Biochemist: How does an antibody grip a site that mixes acidic side chains, which are costly to strip of water, with small polar and greasy ones?

Structural biologist: That is the problem posed by these helices and the adjoining loop of Protein S100-B-like isoform X2, from Salmoninae. All structures and binding effects here are computed, not measured.

Biochemist: The target sequence is: MTDLESSLATIMEVFHRYAEKEGDKHKLKKSELKDLINEELPALTGQVKDQATMDSLMESLDTDGDSELDFQEFMTFVTMKSCDVYP

The starting Fv, numbered sequentially along each chain, is: VH: EVKLQQSGAELVKPGASVKLSCTASGFTSTFAIMHWVKQRPGQGLEWIGRILLPKLNTKYDPKFQGKATITVDMYSNIAYLRLTSLTSEDTAVYYCGRWEAFDLSFLWGAGTTVTVSS VL: DIELTQSPSSVPVTLGESVSISCRSSTSFPPDDENVKLYWFLQRPGQSPQLLIYYNTYRASGVSDRFSGSGSGTDFTLRISRVEAGDFGVYYCLQKYRTLYTFGSGTKLEIK

Here is the predicted structure of the unmutated complex.
């Protein structure tokens, strides 16, 4: 397994671990995304504490208005935020 | 500082199309919602539609479905509003608006006047 | 088909008085734990709109604490305390429901 393949597997494992906390293990709820961001991505996002910021983030990522993120929406966030921070 | 620069006034004939632009600069994140808003002379604000950035997913008020098309060039950070089959009812000021997801702010352009005249 | 009705359509106000502006939605927001996606804007004569309140109750950066938003269900209110000269113009509410946004009809605040 190459470094790239291992990294992708780790990203998927982390996503599923937080999505499994409640409900549909293939989607992240707002609270699960908040936990994931603060615990796994503090260097990328800083700490996100307030509900208004989480609501705004979900509004900008949630294309169908179901208030949950699938893996593709999550990867869009991580990829684009990484490009904002590390150009 | 985020700035929204809108294109200049347009004088167009009935039945034509027009493409308005809104250039964003000074933002620190690509996560945003770009809105287009219509205001006829002496009237209130009407929401046309929005595009999610960076995903480029669009939604429109049903009244503007088929009339308006919203696009964004992510390389130049220009949002566009294309209006087709223009009539006198399309004479208005058109604003772009941008919700900055991490700043929790809604910024507005100065508006572009479109006049549809024979 | 969501409609937002603002009342009154016009209100004359004396400087220093307080005023409340109403925004009523034809559809109640979902009962979930989410913030109500309701915004308040002021458009002064000849200017672009300016954000005052987002998500019903949060003041935008740089907005005076004289402005406060409240309400739930279908009824929402913007309160303006100690009205100043810069507060005159037209106030609009904007509601997001699912994937669509709708502006209210507007309330003109004018000098009495």
């Amino acid at each position: 397994m190459t470094d790239l393949e291992s990294s992708l597997a780790t990203i998927m494992e982390v996503f599923h671990r937080y999505a499994e906390k409640e409900g549909d293990k293939h989607k992240l709820k707002k609270s699960e995304l908040k936990d994931l961001i603060n615990e796994e991505l503090p260097a990328l996002t800083g700490q996100v504490k307030d509900q208004a910021t989480m609501d705004s983030l979900m509004e900008s990522l949630d294309t169908d208005g179901d208030s949950e993120l699938d893996f593709q929406e999550f990867m869009t966030f991580v990829t684009m935020k990484s490009c904002d921070v590390y150009p | 500082e985020v700035k929204l620069q809108q294109s200049g006034a347009e004088l167009v004939k009935p039945g034509a199309s027009v493409k308005l632009s809104c250039t964003a600069s000074g933002f620190t994140s690509t996560f945003a919602i770009m809105h287009w808003v219509k205001q006829r002379p002496g009237q209130g604000l009407e929401w046309i539609g929005r595009i999610l950035l960076p995903k480029l997913n669009t939604k429109y008020d049903p009244k503007f479905q088929g009339k308006a098309t919203i696009t964004v060039d992510m390389y130049s950070n220009i949002a566009y509003l294309r209006l087709t089959s223009l009539t006198s009812e399309d004479t208005a000021v058109y604003y772009c608006g941008r919700w900055e997801a991490f700043d929790l702010s809604f910024l507005w352009g100065a508006g572009t006047t479109v006049t549809v005249s024979s | 088909d969501i409609e937002l009705t603002q009342s009154p359509s016009s209100v004359p106000v004396t400087l220093g008085e307080s005023v409340s502006i109403s925004c009523r939605s034809s559809t109640s927001f979902p009962p979930d734990d989410e913030n109500v996606k309701l915004y308040w804007f002021l458009q002064r004569p000849g200017q672009s709109p300016q954000l005052l309140i987002y998500y019903n109750t949060y003041r935008a950066s740089g907005v005076s604490d004289r402005f406060s938003g409240s309400g739930s269900g279908t009824d929402f209110t913007l309160r303006i305390s100690r009205v100043e000269a810069g507060d005159f113009g037209v106030y609009y509410c904007l509601q997001k429901y699912r994937t669509l946004y709708t502006f209210g009809s507007g309330t003109k605040l004018e000098i009495k």

What comes of VH Ala101→Thr with VL Asn35→Thr and Tyr101→Val?

Structural biologist: Predicted binding is stronger, so this becomes the parent. In CDR-H3, Thr101 keeps the backbone hydrogen bond to target Ser56, adds one to Ser60 and nestles against Leu57. Its hydroxyl and methyl plausibly suit that mixed surface. VL Thr35 still bonds to target Asp55, though no longer through its backbone. VL Val101 gives up a bond to target Glu59, while VL Lys96 gains a salt bridge there. No single edit can take the credit.

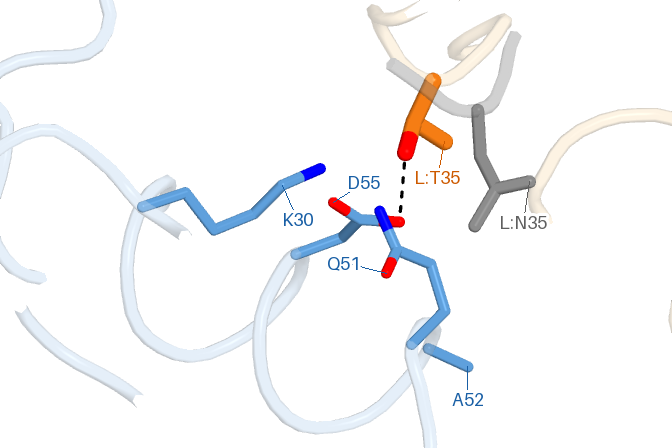
VL Asn35→Thr near target Lys30, Gln51, Ala52 and Asp55, with the old side chain gray, the new one orange and target residues blue. In every panel, a dashed line is a polar contact in that particular model; a bond that most other predictions lack is treated as absent in the text.

Biochemist: What about VH Leu104→Ala, in CDR-H3?

Structural biologist: Predicted binding weakens. Leucine rests against target Ala52 and Thr53, and with alanine the complex cannot be modelled reliably. A methyl may be too short to cover that patch.

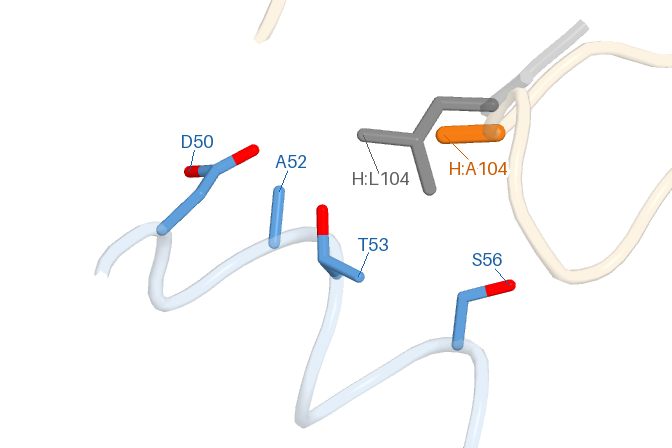
VH Leu104→Ala beside target Asp50, Ala52, Thr53 and Ser56.

Biochemist: And VH Ile33→Glu, in CDR-H1?

Structural biologist: It is predicted to bind more weakly, with no dependable placement. Isoleucine lies against target Glu59 and Ser60, so glutamate probably brings like charges together.

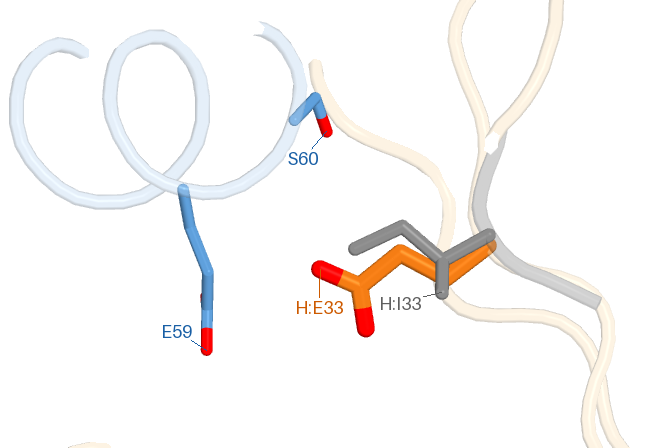
VH Ile33→Glu beside target Glu59 and Ser60.

Biochemist: How does VH Thr30→Gly fare with VL Lys96→Arg and Thr99→Arg?

Structural biologist: Modelled binding is weaker. In CDR-L3, Arg96 keeps the salt bridge to target Glu59, and Arg99 adds a bond to the Asp64 backbone. But VH Gly30 loses threonine's bond to target Asp84, and the bonds from VH Ser29 to Asp84 and VL Tyr39 to Glu59 also go. Those losses may outweigh the gain.

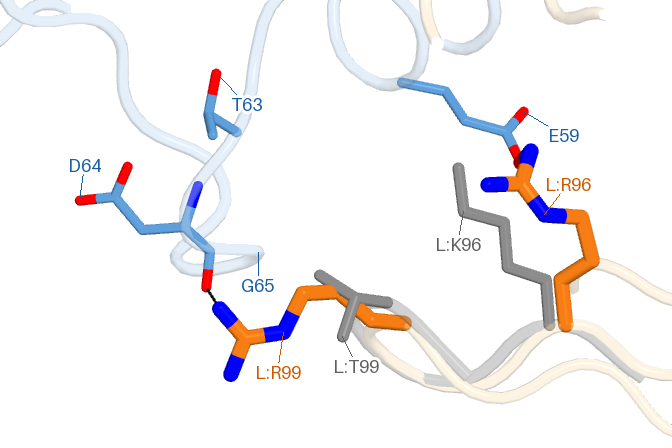
VL Thr99→Arg and Lys96→Arg near target Glu59, Thr63, Asp64 and Gly65.

Biochemist: Take VH Arg50→Lys, Phe102→Met and Leu104→Asn.

Structural biologist: Predicted binding is much weaker, and the arrangement is uncertain. Arg50 only grazes target Thr63, but Phe102 covers Leu57, and Leu104 covers Ala52 and Thr53. Putting a flexible chain and a polar amide there may undermine the hydrophobic contact of CDR-H3.

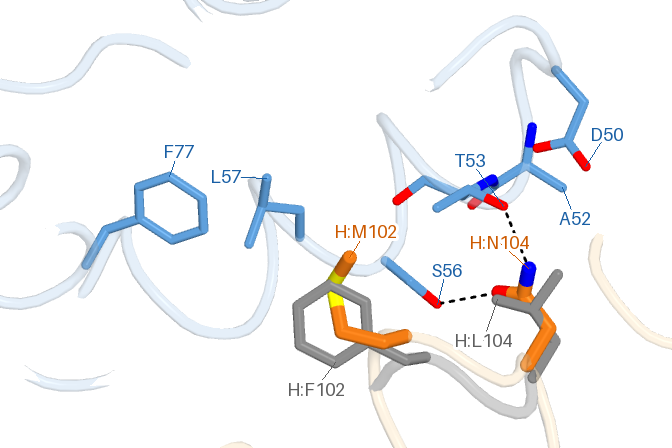
VH Leu104→Asn and Phe102→Met near target Ala52, Thr53, Leu57 and Phe77.

Biochemist: What do VH Ser29→Asn and Trp99→Leu do?

Structural biologist: They leave predicted binding far weaker, without a trustworthy model of the complex. Ser29 bonds to target Asp84, while Trp99 both leans on and bonds to target Ser56. Leucine lacks the indole's flat face and NH donor, a plausible cause, though either edit could contribute.

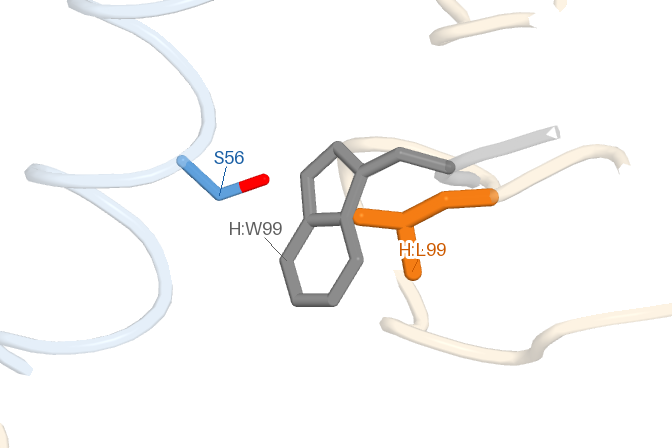
VH Trp99→Leu beside target Ser56.

Biochemist: What of VL Tyr39→Lys and Tyr54→Phe?

Structural biologist: The pair gives stronger predicted binding and is carried forward. Lys39 gives up tyrosine's bond to target Glu59 and merely brushes it, while framework position 54 hardly reaches target Ala52 with either ring. VH Ser29 also loses target Asp84, and VH Leu104 loses Thr53. The contacts don't explain the gain, although a positive charge near the acidic surface might help.

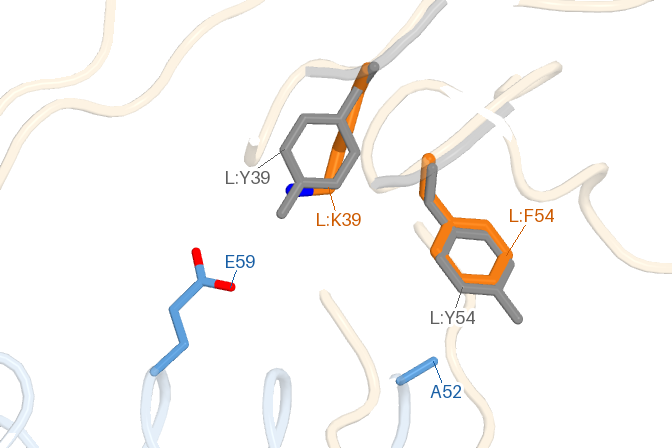
VL Tyr39→Lys and Tyr54→Phe near target Ala52 and Glu59.

Biochemist: How about VH Phe31→Tyr with VL Tyr58→Trp?

Structural biologist: Binding is expected to be weaker. Tyr31 still meets target Leu61, Phe77 and Met80, and Trp58 still meets Ala52. VH Leu52 and Lys55 stop nestling against target Thr63, though Lys55 gains a hydrogen bond to it. A hydroxyl may be unwelcome in the greasy patch, but the edits aren't separated.

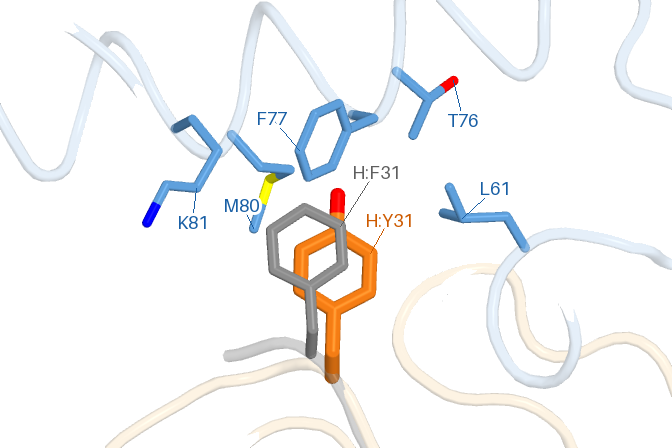
VH Phe31→Tyr among target Leu61, Thr76, Phe77, Met80 and Lys81.

Biochemist: And VH Leu104→Gly with VL Arg98→Gln?

Structural biologist: Computed binding is far weaker, and no reliable arrangement emerges. Glycine removes the side chain covering target Ala52 and may loosen CDR-H3. Arg98 only skims target Gly65, but its charge could matter beside that acidic loop.

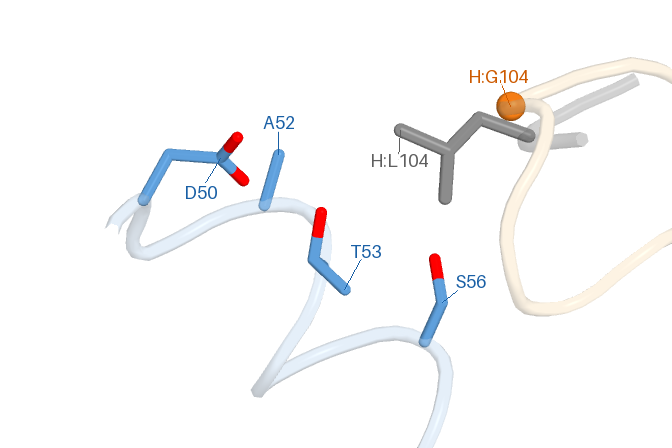
VH Leu104→Gly beside target Asp50, Ala52, Thr53 and Ser56.

Biochemist: What happens with VH Leu104→Phe?

Structural biologist: The prediction is weaker binding. The ring extends the contact from target Ala52 to Thr53 and Ser56, but VH Trp99 no longer leans on Ser56, nor VH Thr101 on Leu57. The extra bulk seems to displace its neighbours, so touching more of the target need not help.

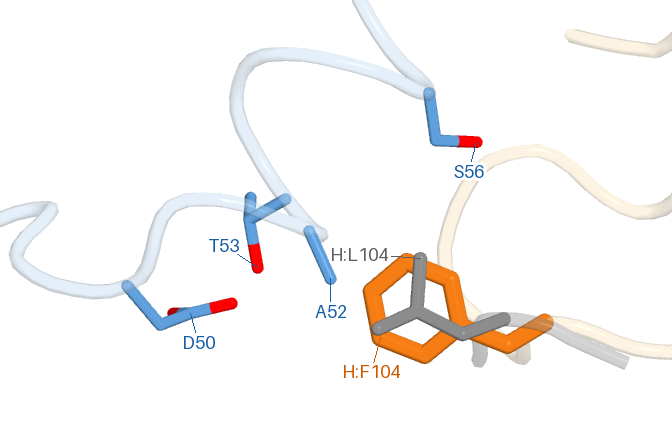
VH Leu104→Phe beside target Asp50, Ala52, Thr53 and Ser56.

Biochemist: Consider VH Asn57→Asp with Thr101→Ala.

Structural biologist: This variant has weaker predicted binding. Asp57 still touches target Thr63, but brings negative charge toward an acidic loop. Ala101 keeps the backbone bond to target Ser56 while losing the Ser60 bond and the Leu57 contact, and VH Phe102 leaves Leu57 too. That fits a useful role for threonine without isolating it.

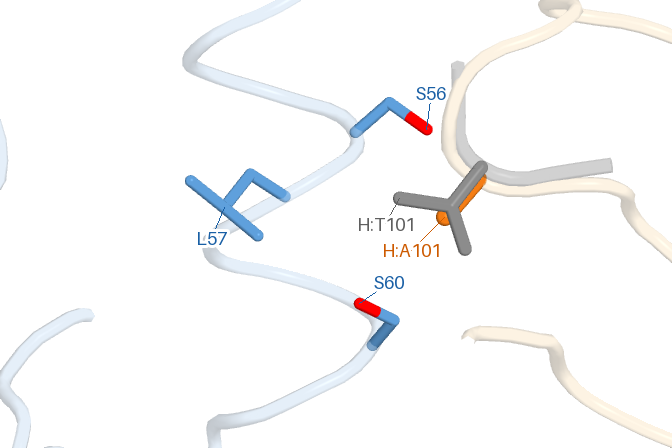
VH Thr101→Ala beside target Ser56, Leu57 and Ser60.

Biochemist: What about VH Leu52→Phe and Leu104→Val?

Structural biologist: Predicted binding becomes much weaker, with the binder's position in doubt. In the parent, these leucines meet target Thr63 and Ala52, respectively. A ring may crowd the first spot, and the shorter valine may fall short of the second.

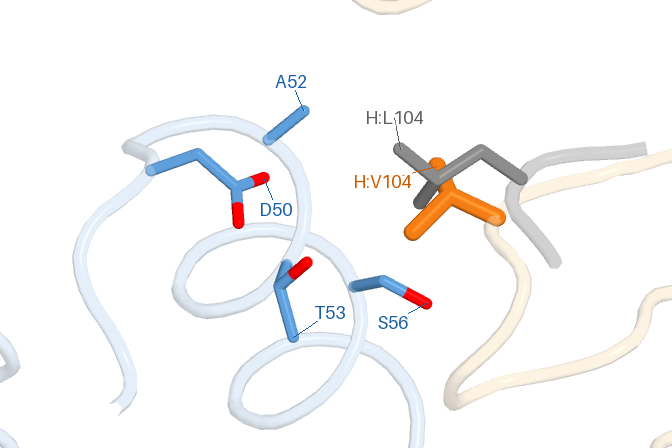
VH Leu104→Val beside target Asp50, Ala52, Thr53 and Ser56.

Biochemist: How do VH Thr30→Phe, Lys55→Phe and Phe102→Met fare?

Structural biologist: Much weaker binding is predicted, and the model cannot settle on a placement. The original residues touch target Met80, Thr63 and Leu57, respectively. The new rings may be too bulky, and Met102 appears in another much weaker variant, but the blame cannot be assigned.

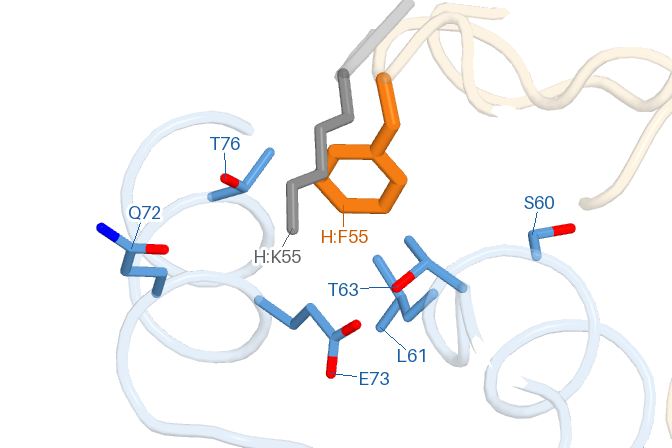
VH Lys55→Phe near target Leu61, Thr63, Glu73 and Thr76.

Biochemist: And VH Leu52→Ser with VL Tyr58→Thr and Thr99→Ser?

Structural biologist: Modelled binding is far weaker. Each side chain shrinks and loses its partner, target Thr63, Ala52 and Asp64, respectively. VH Ser29 and Thr30 gain bonds to target Asp84, and VH Phe31 reaches Lys81, but these apparently cannot replace the lost packing.

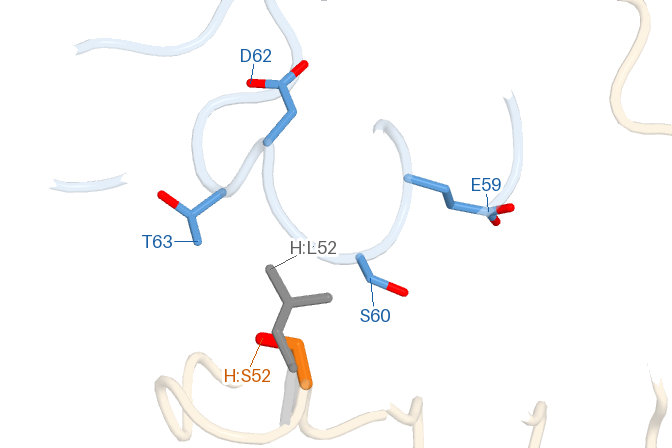
VH Leu52→Ser near target Glu59, Ser60, Asp62 and Thr63.

Biochemist: What does VH Lys55→Asn do, in CDR-H2?

Structural biologist: Predicted binding is much stronger, and the edit is kept. Lysine rests against target Thr63, whereas asparagine hydrogen-bonds to the backbone of target Leu61. The neighbours shift too. VH Phe31 trades target Leu61 for Leu57 and Lys81, and VH Leu52 gains Ser60, while VH Pro54 leaves Met80. The short amide probably seats the loop better than a long, flexible chain, and here a single edit accounts for the gain.

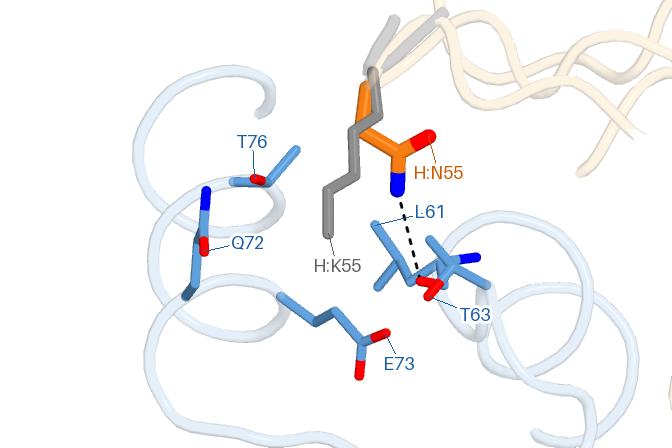
VH Lys55→Asn near target Leu61, Thr63, Glu73 and Thr76.

Biochemist: Which design comes out best overall?

Structural biologist: That variant, with a confidently modelled interface and far stronger predicted binding than the start. It carries VH Lys55→Asn and Ala101→Thr, plus VL Asn35→Thr, Tyr39→Lys, Tyr54→Phe and Tyr101→Val.

Its sequence is: VH: EVKLQQSGAELVKPGASVKLSCTASGFTSTFAIMHWVKQRPGQGLEWIGRILLPNLNTKYDPKFQGKATITVDMYSNIAYLRLTSLTSEDTAVYYCGRWETFDLSFLWGAGTTVTVSS VL: DIELTQSPSSVPVTLGESVSISCRSSTSFPPDDETVKLKWFLQRPGQSPQLLIFYNTYRASGVSDRFSGSGSGTDFTLRISRVEAGDFGVYYCLQKYRTLVTFGSGTKLEIK

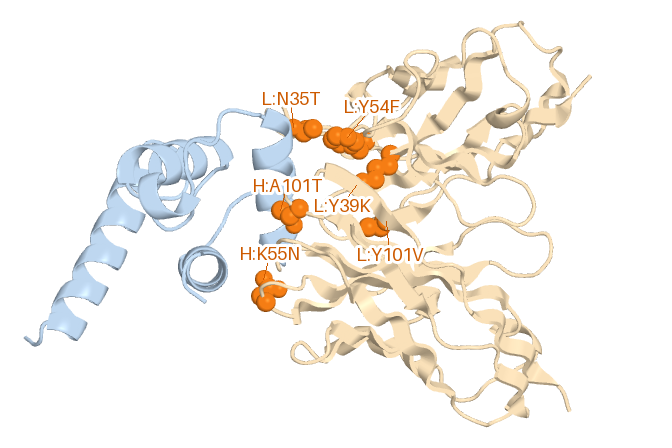
The final complex, with the target pale blue, the binder pale orange and side chains that differ from the start as orange spheres.

Biochemist: So what does this target want from a binder?

Structural biologist: The predictions favor fitted hydrophobic contacts interspersed with short hydrogen-bonding groups. The clearest preferences are asparagine at VH 55, for the target's Leu61 backbone, and leucine at VH 104, over target Ala52. VH Phe31 and Phe102 cover the greasy patch around target Leu57, VH Ile33 and Leu52 flank Ser60, and VH Trp99 and Thr101 bond to Ser56. The target's acids meet donors and positive charge, with VL Thr35 at Asp55 and VL Tyr55 and Lys96 at Glu59.

The predictions disfavor an acid at VH 33 and either shrinking or enlarging VH Leu104. Less certainly, since those edits come in groups, they argue against replacing VH Leu52, Trp99 or Phe102, or adding a hydroxyl to VH Phe31.